# Fitting a minibinder to chloramphenicol phosphotransferase

Charged, polar and oily side chains lie close together on this surface of chloramphenicol phosphotransferase, from Pseudomonadota. A binder has to cover the oily ones while making up for the water it strips from the rest.

Target sequence: MDIIFLNGASSTGKTSIVKALQDLLEDNYLHIGIDKFLGMMPEKTNDWVGETVKDGFYWQQTQLADGTQAYRVTAGTYGKQVNDAYRQCTANLAQMGLKIIVDDIINGNEELQLWKILLKSYRVIYVGVFCDEDTLKRREKSRGDRKIGTAIEQNHRVHQNIDYDFTVNTTNISALDCATAIATKMNNVD

Starting binder, 64 residues: MLVHIPFEDLPEELRELIRERQEEKGIDQIPGELLIEYEGKLYFVDFMKDEETGEIIAFVFEIR

Predicted complex (target, then binder):
């Protein structure tokens, strides 16, 4: 398997699963993700307080289908350029022969189809990372660095109309057990 | 490879197709994205809202 693609809402535990996979797998996998690219951006281009619109990334107030108040991480022009660069850099690393774990929170099914096109020359396993909403709310709150309602908005949106190769639920399953299940699935796809 | 193409530089027929698909999908709710095939090429369209005017802008990439 050349690429392991993890898609799921913030606070589902994807980073812990990536670390467990890197330790468990015999081959060496790079960890890439949108959060790595966010960390490269000038702080002035983003708003993580939730008060202003920015060219990078910011929170937009929204509602779920049931009217519940939520917040959506939204990209301005610069944020879209960075997101595009992240996808192209990922494909370039794979072209150089490097194995990769992608840790993402995609916008929706069309973005996943874009990823499938960009990565069509490689062996990719697409994994949905799920977590129960009550657990997501608690994990998001305990982080203290998120606008409350961000993970729930993502959880309602990022999995719609996606047919994954494999799924894991982190509610009551450790990162190591999730990683073991993914690694087992990778071996059975051969 | 993704190549950004300004919307105004696209063929008129492709611009019209993008608008038609935006309407069909109801992309008044951002974020919104499309994949469109036109004349044997694929385009990824990422819509954004201009916060000053409220207009929906298409950020277009040709997939090569």
């Amino acid at each position: 398997m050349d690429i392991i693609f993890l898609n799921g809402a913030s606070s589902t535990g994807k980073t812990s699963i990536v670390k467990a996979l890197q330790d468990l797998l015999e081959d060496n996998y790079l960890h890439i993700g949108i959060d790595k690219f966010l960390g490269m951006m000038p702080e002035k281009t983003n708003d993580w307080v939730g008060e202003t619109v920015k060219d990078g990334f910011y929170w937009q107030q929204t509602q779920l289908a049931d009217g519940t108040q939520a917040y959506r991480v939204t990209a301005g022009t610069y944020g879209k350029q960075v997101n595009d660069a992240y996808r192209q850099c990922t494909a370039n690393l794979a072209q150089m022969g490097l194995k990769i774990i992608v840790d993402d929170i995609i916008n929706g099914n069309e973005e996943l189809q874009l990823w499938k096109i960009l990565l069509k020359s490689y062996r990719v396993i697409y994994v949905g990372v799920f977590c129960d909403e009550d657990t997501l709310k608690r994990r998001e709150k305990s982080r203290g660095d998120r606008k409350i309602g961000t993970a729930i908005e993502q959880n309602h949106r990022v999995h719609q109309n996606i047919d994954y190769d494999f799924t894991v639920n982190t509610t009551n399953i450790s990162a190591l057990d999730c990683a073991t299940a993914i690694a087992t699935k990778m071996n059975n796809v051969d | 490879m993704l190549v950004h193409i300004p919307f105004e530089d696209l063929p008129e027929e492709l611009r019209e197709l993008i608008r038609e698909r935006q309407e069909e999908k109801g992309i008044d709710q951002i974020p919104g994205e499309l994949l469109i095939e036109y004349e044997g090429k694929l385009y990824f369209v990422d819509f954004m809202k201009d916060e000053e005017t409220g207009e929906i802008i298409a950020f277009v990439f040709e997939i090569r």

All structures and outcomes here are computed, and none has been tested experimentally. Each candidate is compared with the template, the best design so far. Substitutions always refer to the binder.

## The binder's sheet and its edge

Imagine a candidate carrying K25M/L34I/F44L/D46T, in the first helix and middle strands. The starting binder has no reliable pose, so the old residues have no known partners. How would predicted affinity compare?

Result: It comes out lower, and the template stays. The model still cannot place the binder, so contacts offer no explanation.

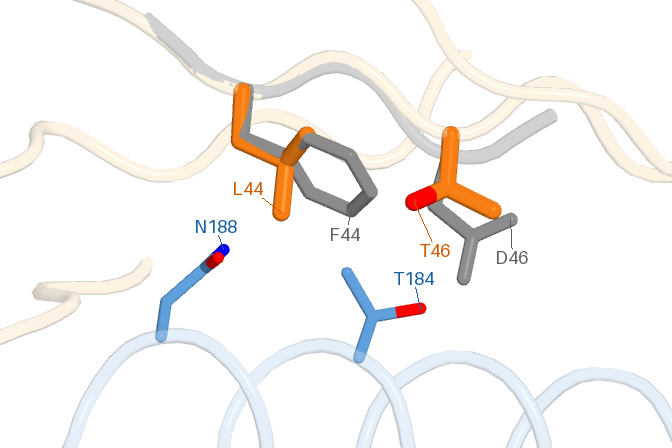
F44L/D46T near target T184 and N188, with the old binder overlaid on the new pose, old side chains gray, new ones orange and target residues blue. In every panel, a dashed line is a polar contact in that particular model; the text goes by what most predictions agree on, which may be fewer bonds.

Is L2T/F44Y/F59M, which changes three strand residues that also lack known partners, a weaker or stronger binder in the model?

Result: Much stronger, it appears, and it becomes the template. In the pose that emerges, T2 hydrogen-bonds to target D84 and Q88, Y44 lies against target E111 and L114, and M59 meets target T77 and K80. Added hydroxyls and a flexible methionine plausibly suit this partly polar surface, though the credit cannot be divided.

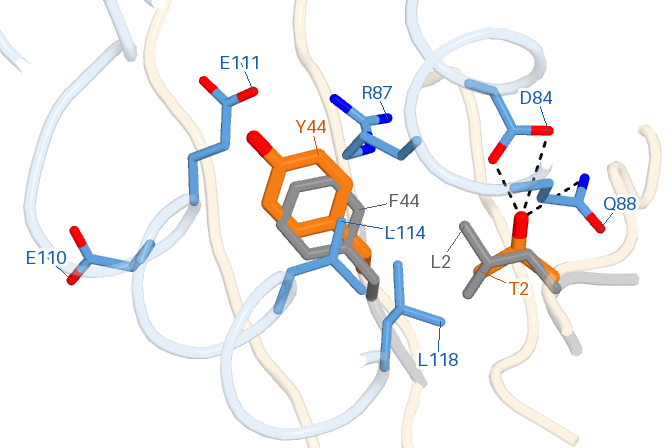
L2T/F44Y with target D84, Q88, E111 and L114.

L35, in the second strand, rests on target I117. Would I regret ordering L35Q, going by predicted binding?

Result: Probably, since modelled binding gets worse, and leucine stays. The pose becomes uncertain. Polar glutamine may be a poor substitute beside an oily patch, or may unsettle the binder's own packing.

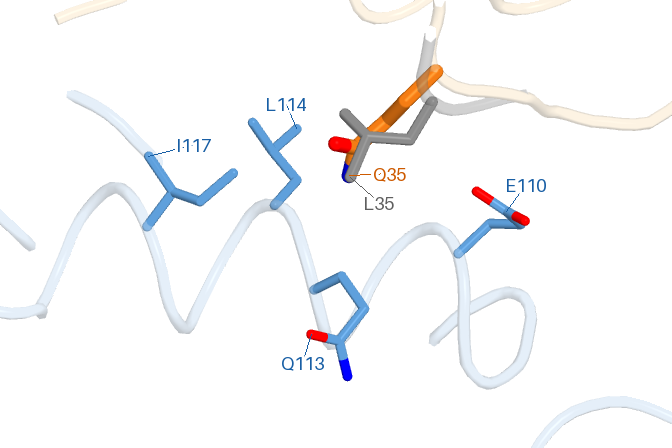
L35Q near target Q113, L114 and I117.

P31, in the same strand, makes a backbone hydrogen bond to target R72. Is predicted binding impaired by P31G?

Result: No, it is enhanced in the model, and G31 is carried forward. Glycine only grazes target R72 and N107. Binder E33 trades its hydrogen bond with target N107 for one to the backbone of target G108 and settles against target E110, despite their like charges. L35 leaves target I117. A freer backbone may let the strand reseat itself.

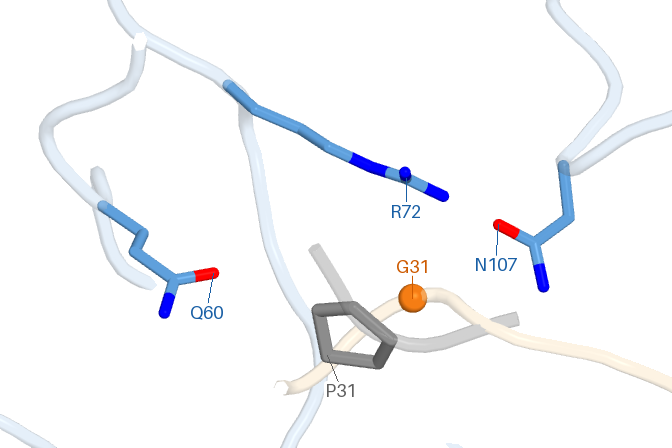
P31G with target Q60, R72 and N107.

## The middle of the sheet and its flanks

D46, in the third strand, forms a salt bridge with target K80 and a hydrogen bond with target N107. What happens to predicted binding with D46W?

Result: It likely falls sharply, and aspartate is kept. No dependable pose remains. Tryptophan is bulky and uncharged, so it probably crowds the site while leaving the lysine without its partner.

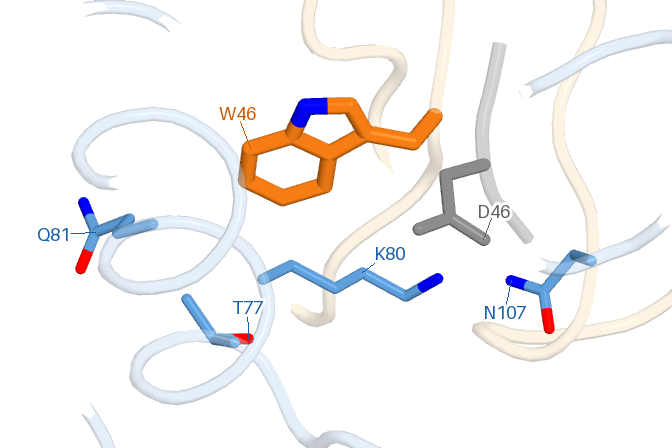
D46W with target K80 and N107.

Imagine M1Q/K25P/Y44F/M48E. M1 brushes target Q88 and L118, helical K25 pairs with target E110, Y44 covers target E110, E111 and L114, and M48 rests on target G76 and K80. How would predicted affinity compare?

Result: It is far lower, so the template stands. The binder has no clear placement. A helix-breaking proline, a lost salt bridge or the new charge at 48 could each contribute.

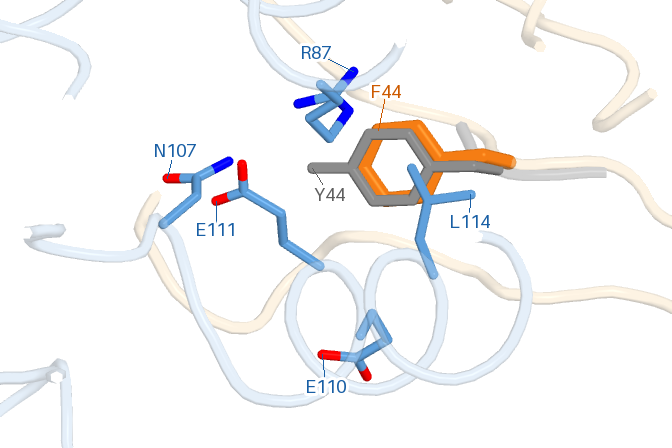
Y44F, overlaid on the earlier pose, with target E110, E111 and L114.

E33 hydrogen-bonds to the backbone of target G108 and E111, Y44 covers target E110, E111 and L114, and F61 leans on target D84. Is E33T/Y44H/F61Y modelled as a weaker or stronger partner?

Result: Much weaker, it appears, and it is dropped. The pose is unresolved. Threonine may be too short to reach those backbone groups, but the aromatic swaps could matter too.

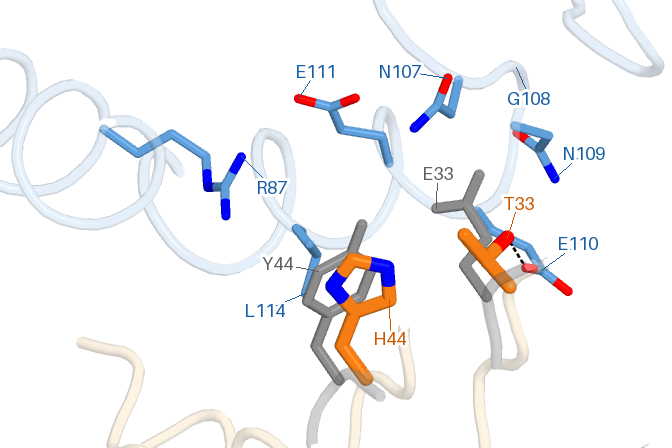
E33T/Y44H with target G108, E110, E111 and L114.

## The loops and nearby strands

Loop residue E51 touches target V53. Would the binding prediction make me regret ordering E51M?

Result: Not really, as predicted binding is about unchanged, and the template stays. Methionine also touches target V53, suggesting that charge matters little here. Elsewhere, L35 gains contact with target Q113 while E33 loses its bonds to the target backbone.

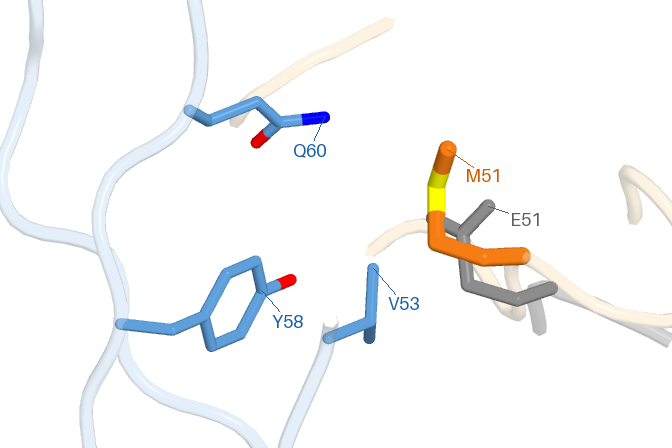
E51M with target V53, Y58 and Q60.

M48, in the third strand, lies against target G76 and K80. Does M48Q impair modelled binding?

Result: Yes, severely in the prediction, so methionine remains. Glutamine keeps the contact with target K80 and hydrogen-bonds to target T77, while E33 loses its bonds to the target backbone. The new hydrogen bonding may not repay the cost of taking an amide out of water.

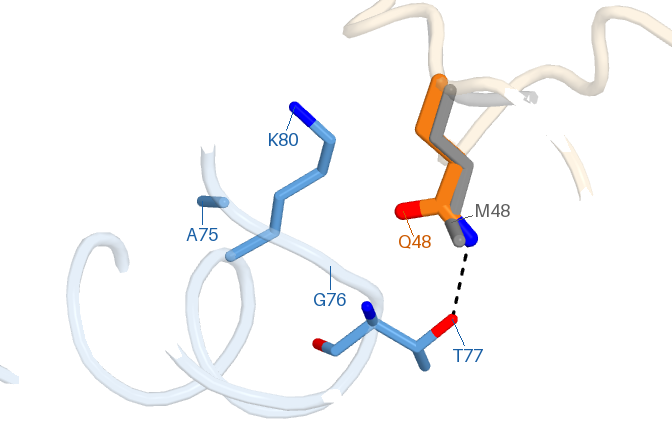
M48Q with target G76, T77 and K80.

T2, in the first strand, hydrogen-bonds to target D84 and Q88. What does T2F do to predicted binding?

Result: It likely goes far down, and threonine is retained. The model loses confidence in the pose. A large ring without a hydroxyl probably fits poorly between these polar partners.

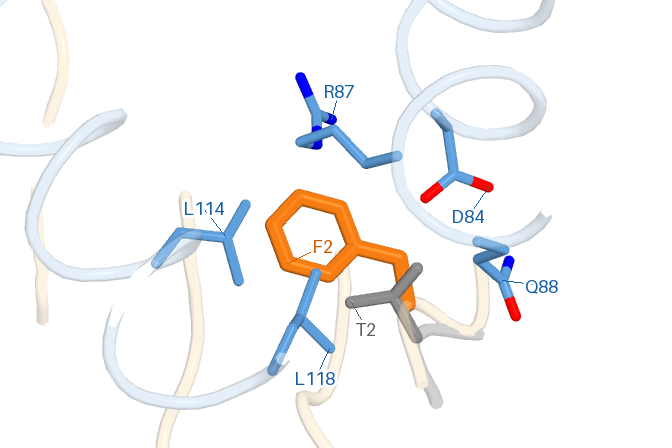
T2F, overlaid on the earlier pose, with target D84, R87 and Q88.

Imagine changing only loop residue I30, which sits on target Q60 and T74. How would the predicted affinity of I30P compare?

Result: It is higher, giving a new template. Proline keeps both contacts. Binder Q29 gains a hydrogen bond to target Q60, the G31 backbone gains one to target N107, and M59 reaches target Q81. Proline may hold the loop in a shape that presents its neighbours well.

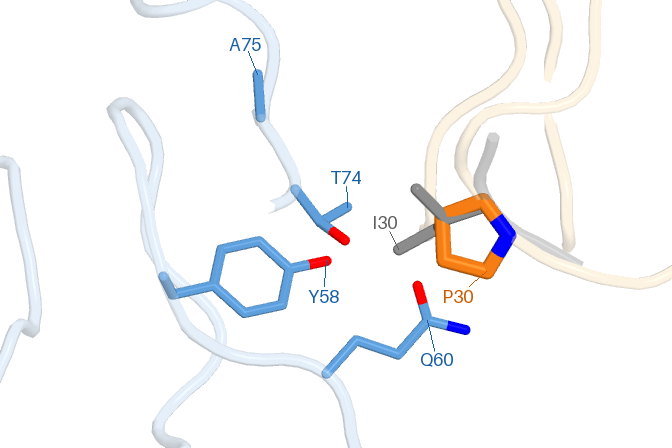
I30P with target Q60 and T74.

T2 bonds to target D84 and Q88. Y44 covers target E110, E111 and L114 and now bonds to target N107, while M48 lies on target G76, T77 and K80. Is T2L/Y44F/M48I a weaker or stronger partner in the model?

Result: Far weaker, it appears, and it is set aside. F44 and I48 preserve the packing, and L2 touches target D84 and L114 and keeps the backbone bond to target Q88. The side-chain hydrogen bonds at 2 and 44 vanish, a plausible cause, though neither loss is isolated.

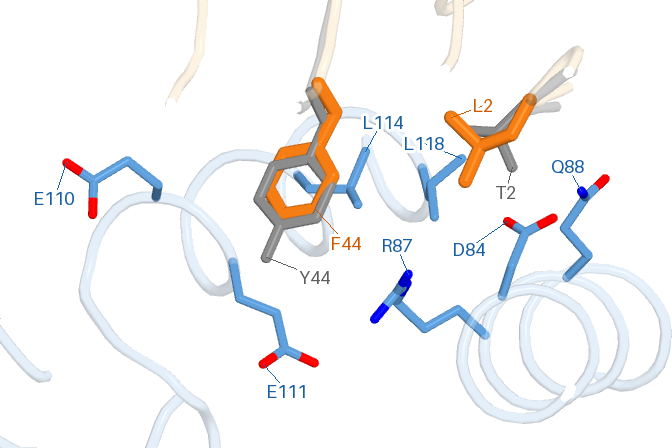
T2L/Y44F with target D84, Q88, E111 and L114.

E51 touches target V53 and sits near the like charge of target D55. Is E51P an order I would regret, judging by computed binding?

Result: Not really, since computed binding holds about level, and the template is unchanged. Proline removes the like-charge pairing but only skims target V53. These effects may cancel, or both may be minor.

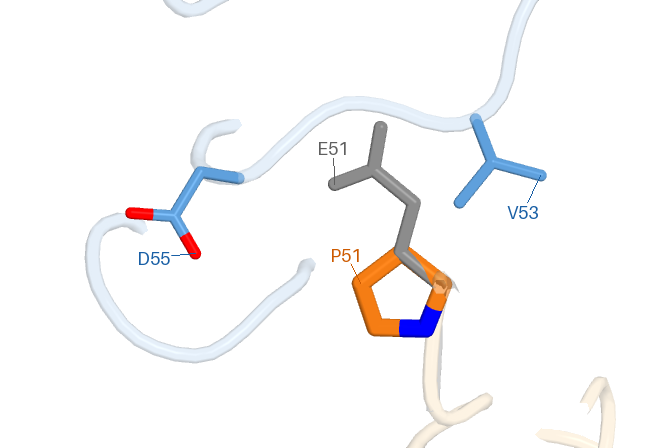
E51P with target V53 and D55.

## Across the binding face

E33 bonds to the backbone of target G108 and E111, L34 grazes target E110, M59 spans target T77, K80 and Q81, and F61 meets target D84. Is predicted binding impaired by E33H/L34K/M59S/F61Y?

Result: Yes, heavily in the model, and nothing is kept. There is no trustworthy pose. Losing glutamate's hydrogen bonds and methionine's bulk could outweigh any benefit of placing lysine near acidic residues.

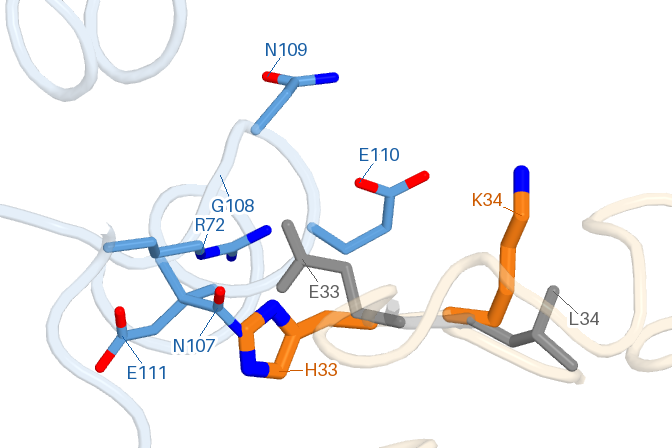
E33H/L34K, overlaid on the earlier pose, with target G108, E110 and E111.

M48 rests on target G76, T77 and K80, K49 brushes target V53 and Y58, E51 touches target V53 near D55, and I63 meets target L114 and I117. What happens to predicted binding with M48I/K49E/E51P/I63V?

Result: It likely goes up, and all four enter the template. I48 keeps methionine's contacts, E49 and P51 lie against target V53, and V63 only skims its partners. Binder L42 gains target I117, while M59 loses target Q81. The contacts single out no cause, but I48 is evidently tolerated here, which points toward the lost hydroxyls in T2L/Y44F/M48I.

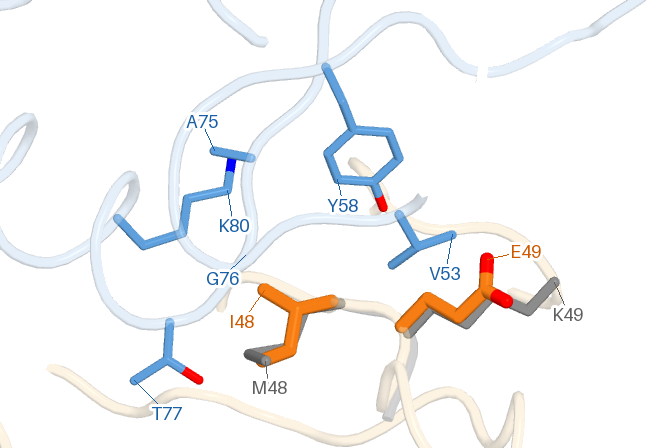
M48I/K49E with target V53, G76, T77 and K80.

Imagine Q29E, at a loop position that hydrogen-bonds to target Q60. How would predicted affinity compare?

Result: It is roughly the same, and glutamine stays. Glutamate bonds to target T62 instead, apparently an even exchange.

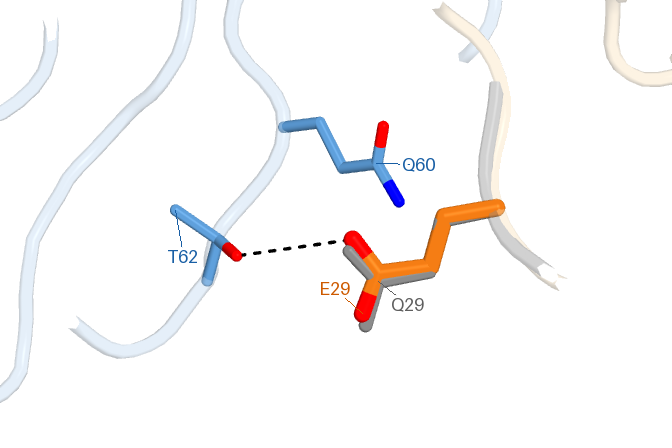
Q29E with target Q60 and T62.

M1 grazes target Q88 and L118, and L34 grazes target E110. Y44 bonds to target N107 and covers target E110, E111 and L114, while M59 lies on target T77 and K80. Is M1Q/L34A/Y44D/M59I modelled as weaker or stronger?

Result: Much weaker, it appears, so the template holds. Q1 and A34 still make only glancing contact. D44 forms a salt bridge with target R87 but keeps only target L114 of tyrosine's partners, I59 loses target K80, and E33 slips from target G108. The salt bridge probably cannot make up for so much lost contact.

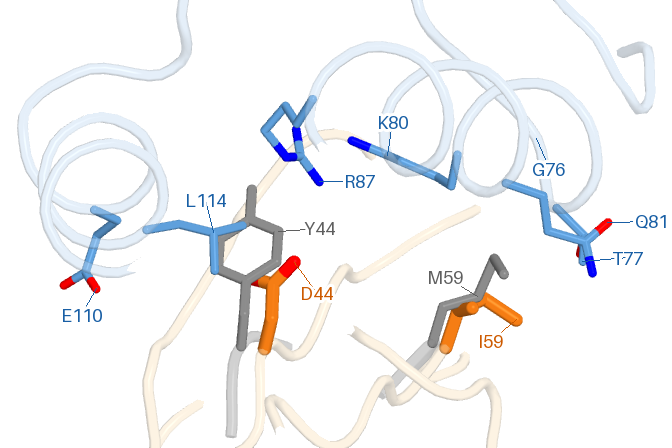
Y44D/M59I with target T77, K80, R87 and L114.

## What this target wants

The best design carries L2T/I30P/P31G/F44Y/M48I/K49E/E51P/F59M/I63V. It has a confidently modelled interface and is predicted to bind far better than the start.

Final binder: MTVHIPFEDLPEELRELIRERQEEKGIDQPGGELLIEYEGKLYYVDFIEDPETGEIIAMVFEVR

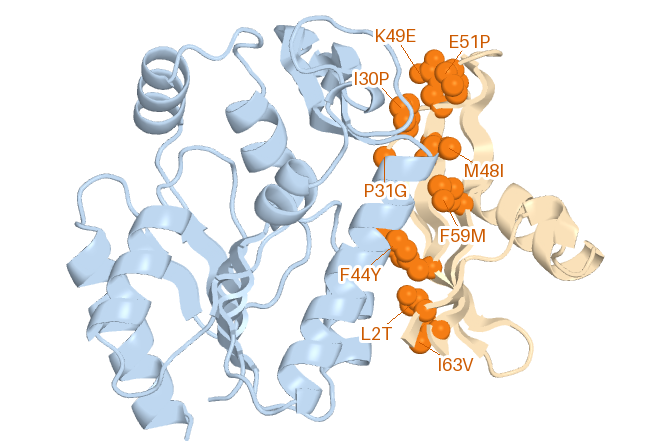
The final complex, with the target pale blue, the binder pale orange and side chains that differ from the start as orange spheres.

The predictions favor well-placed polar groups: a small hydroxyl side chain at binder position 2 for target D84 and Q88, and aspartate at 46 for target K80 and N107. They also favor keeping tyrosine at 44 over target E110, E111 and L114, and glutamate at 33 to reach the backbone from target G108 to E111, although both were changed only in combinations.

Around these, the model prefers nonpolar residues: methionine or isoleucine at 48 and leucine at 35, with M59 and F61 supported less directly. Proline at 30 followed by glycine at 31 suits the turn into the second strand. Positions 29 and 51 accept the alternatives tried.

The predictions argue against large aromatics at 2 or 46, polar replacements at 35 or 48, and giving up broad packing for a new hydrogen bond or salt bridge.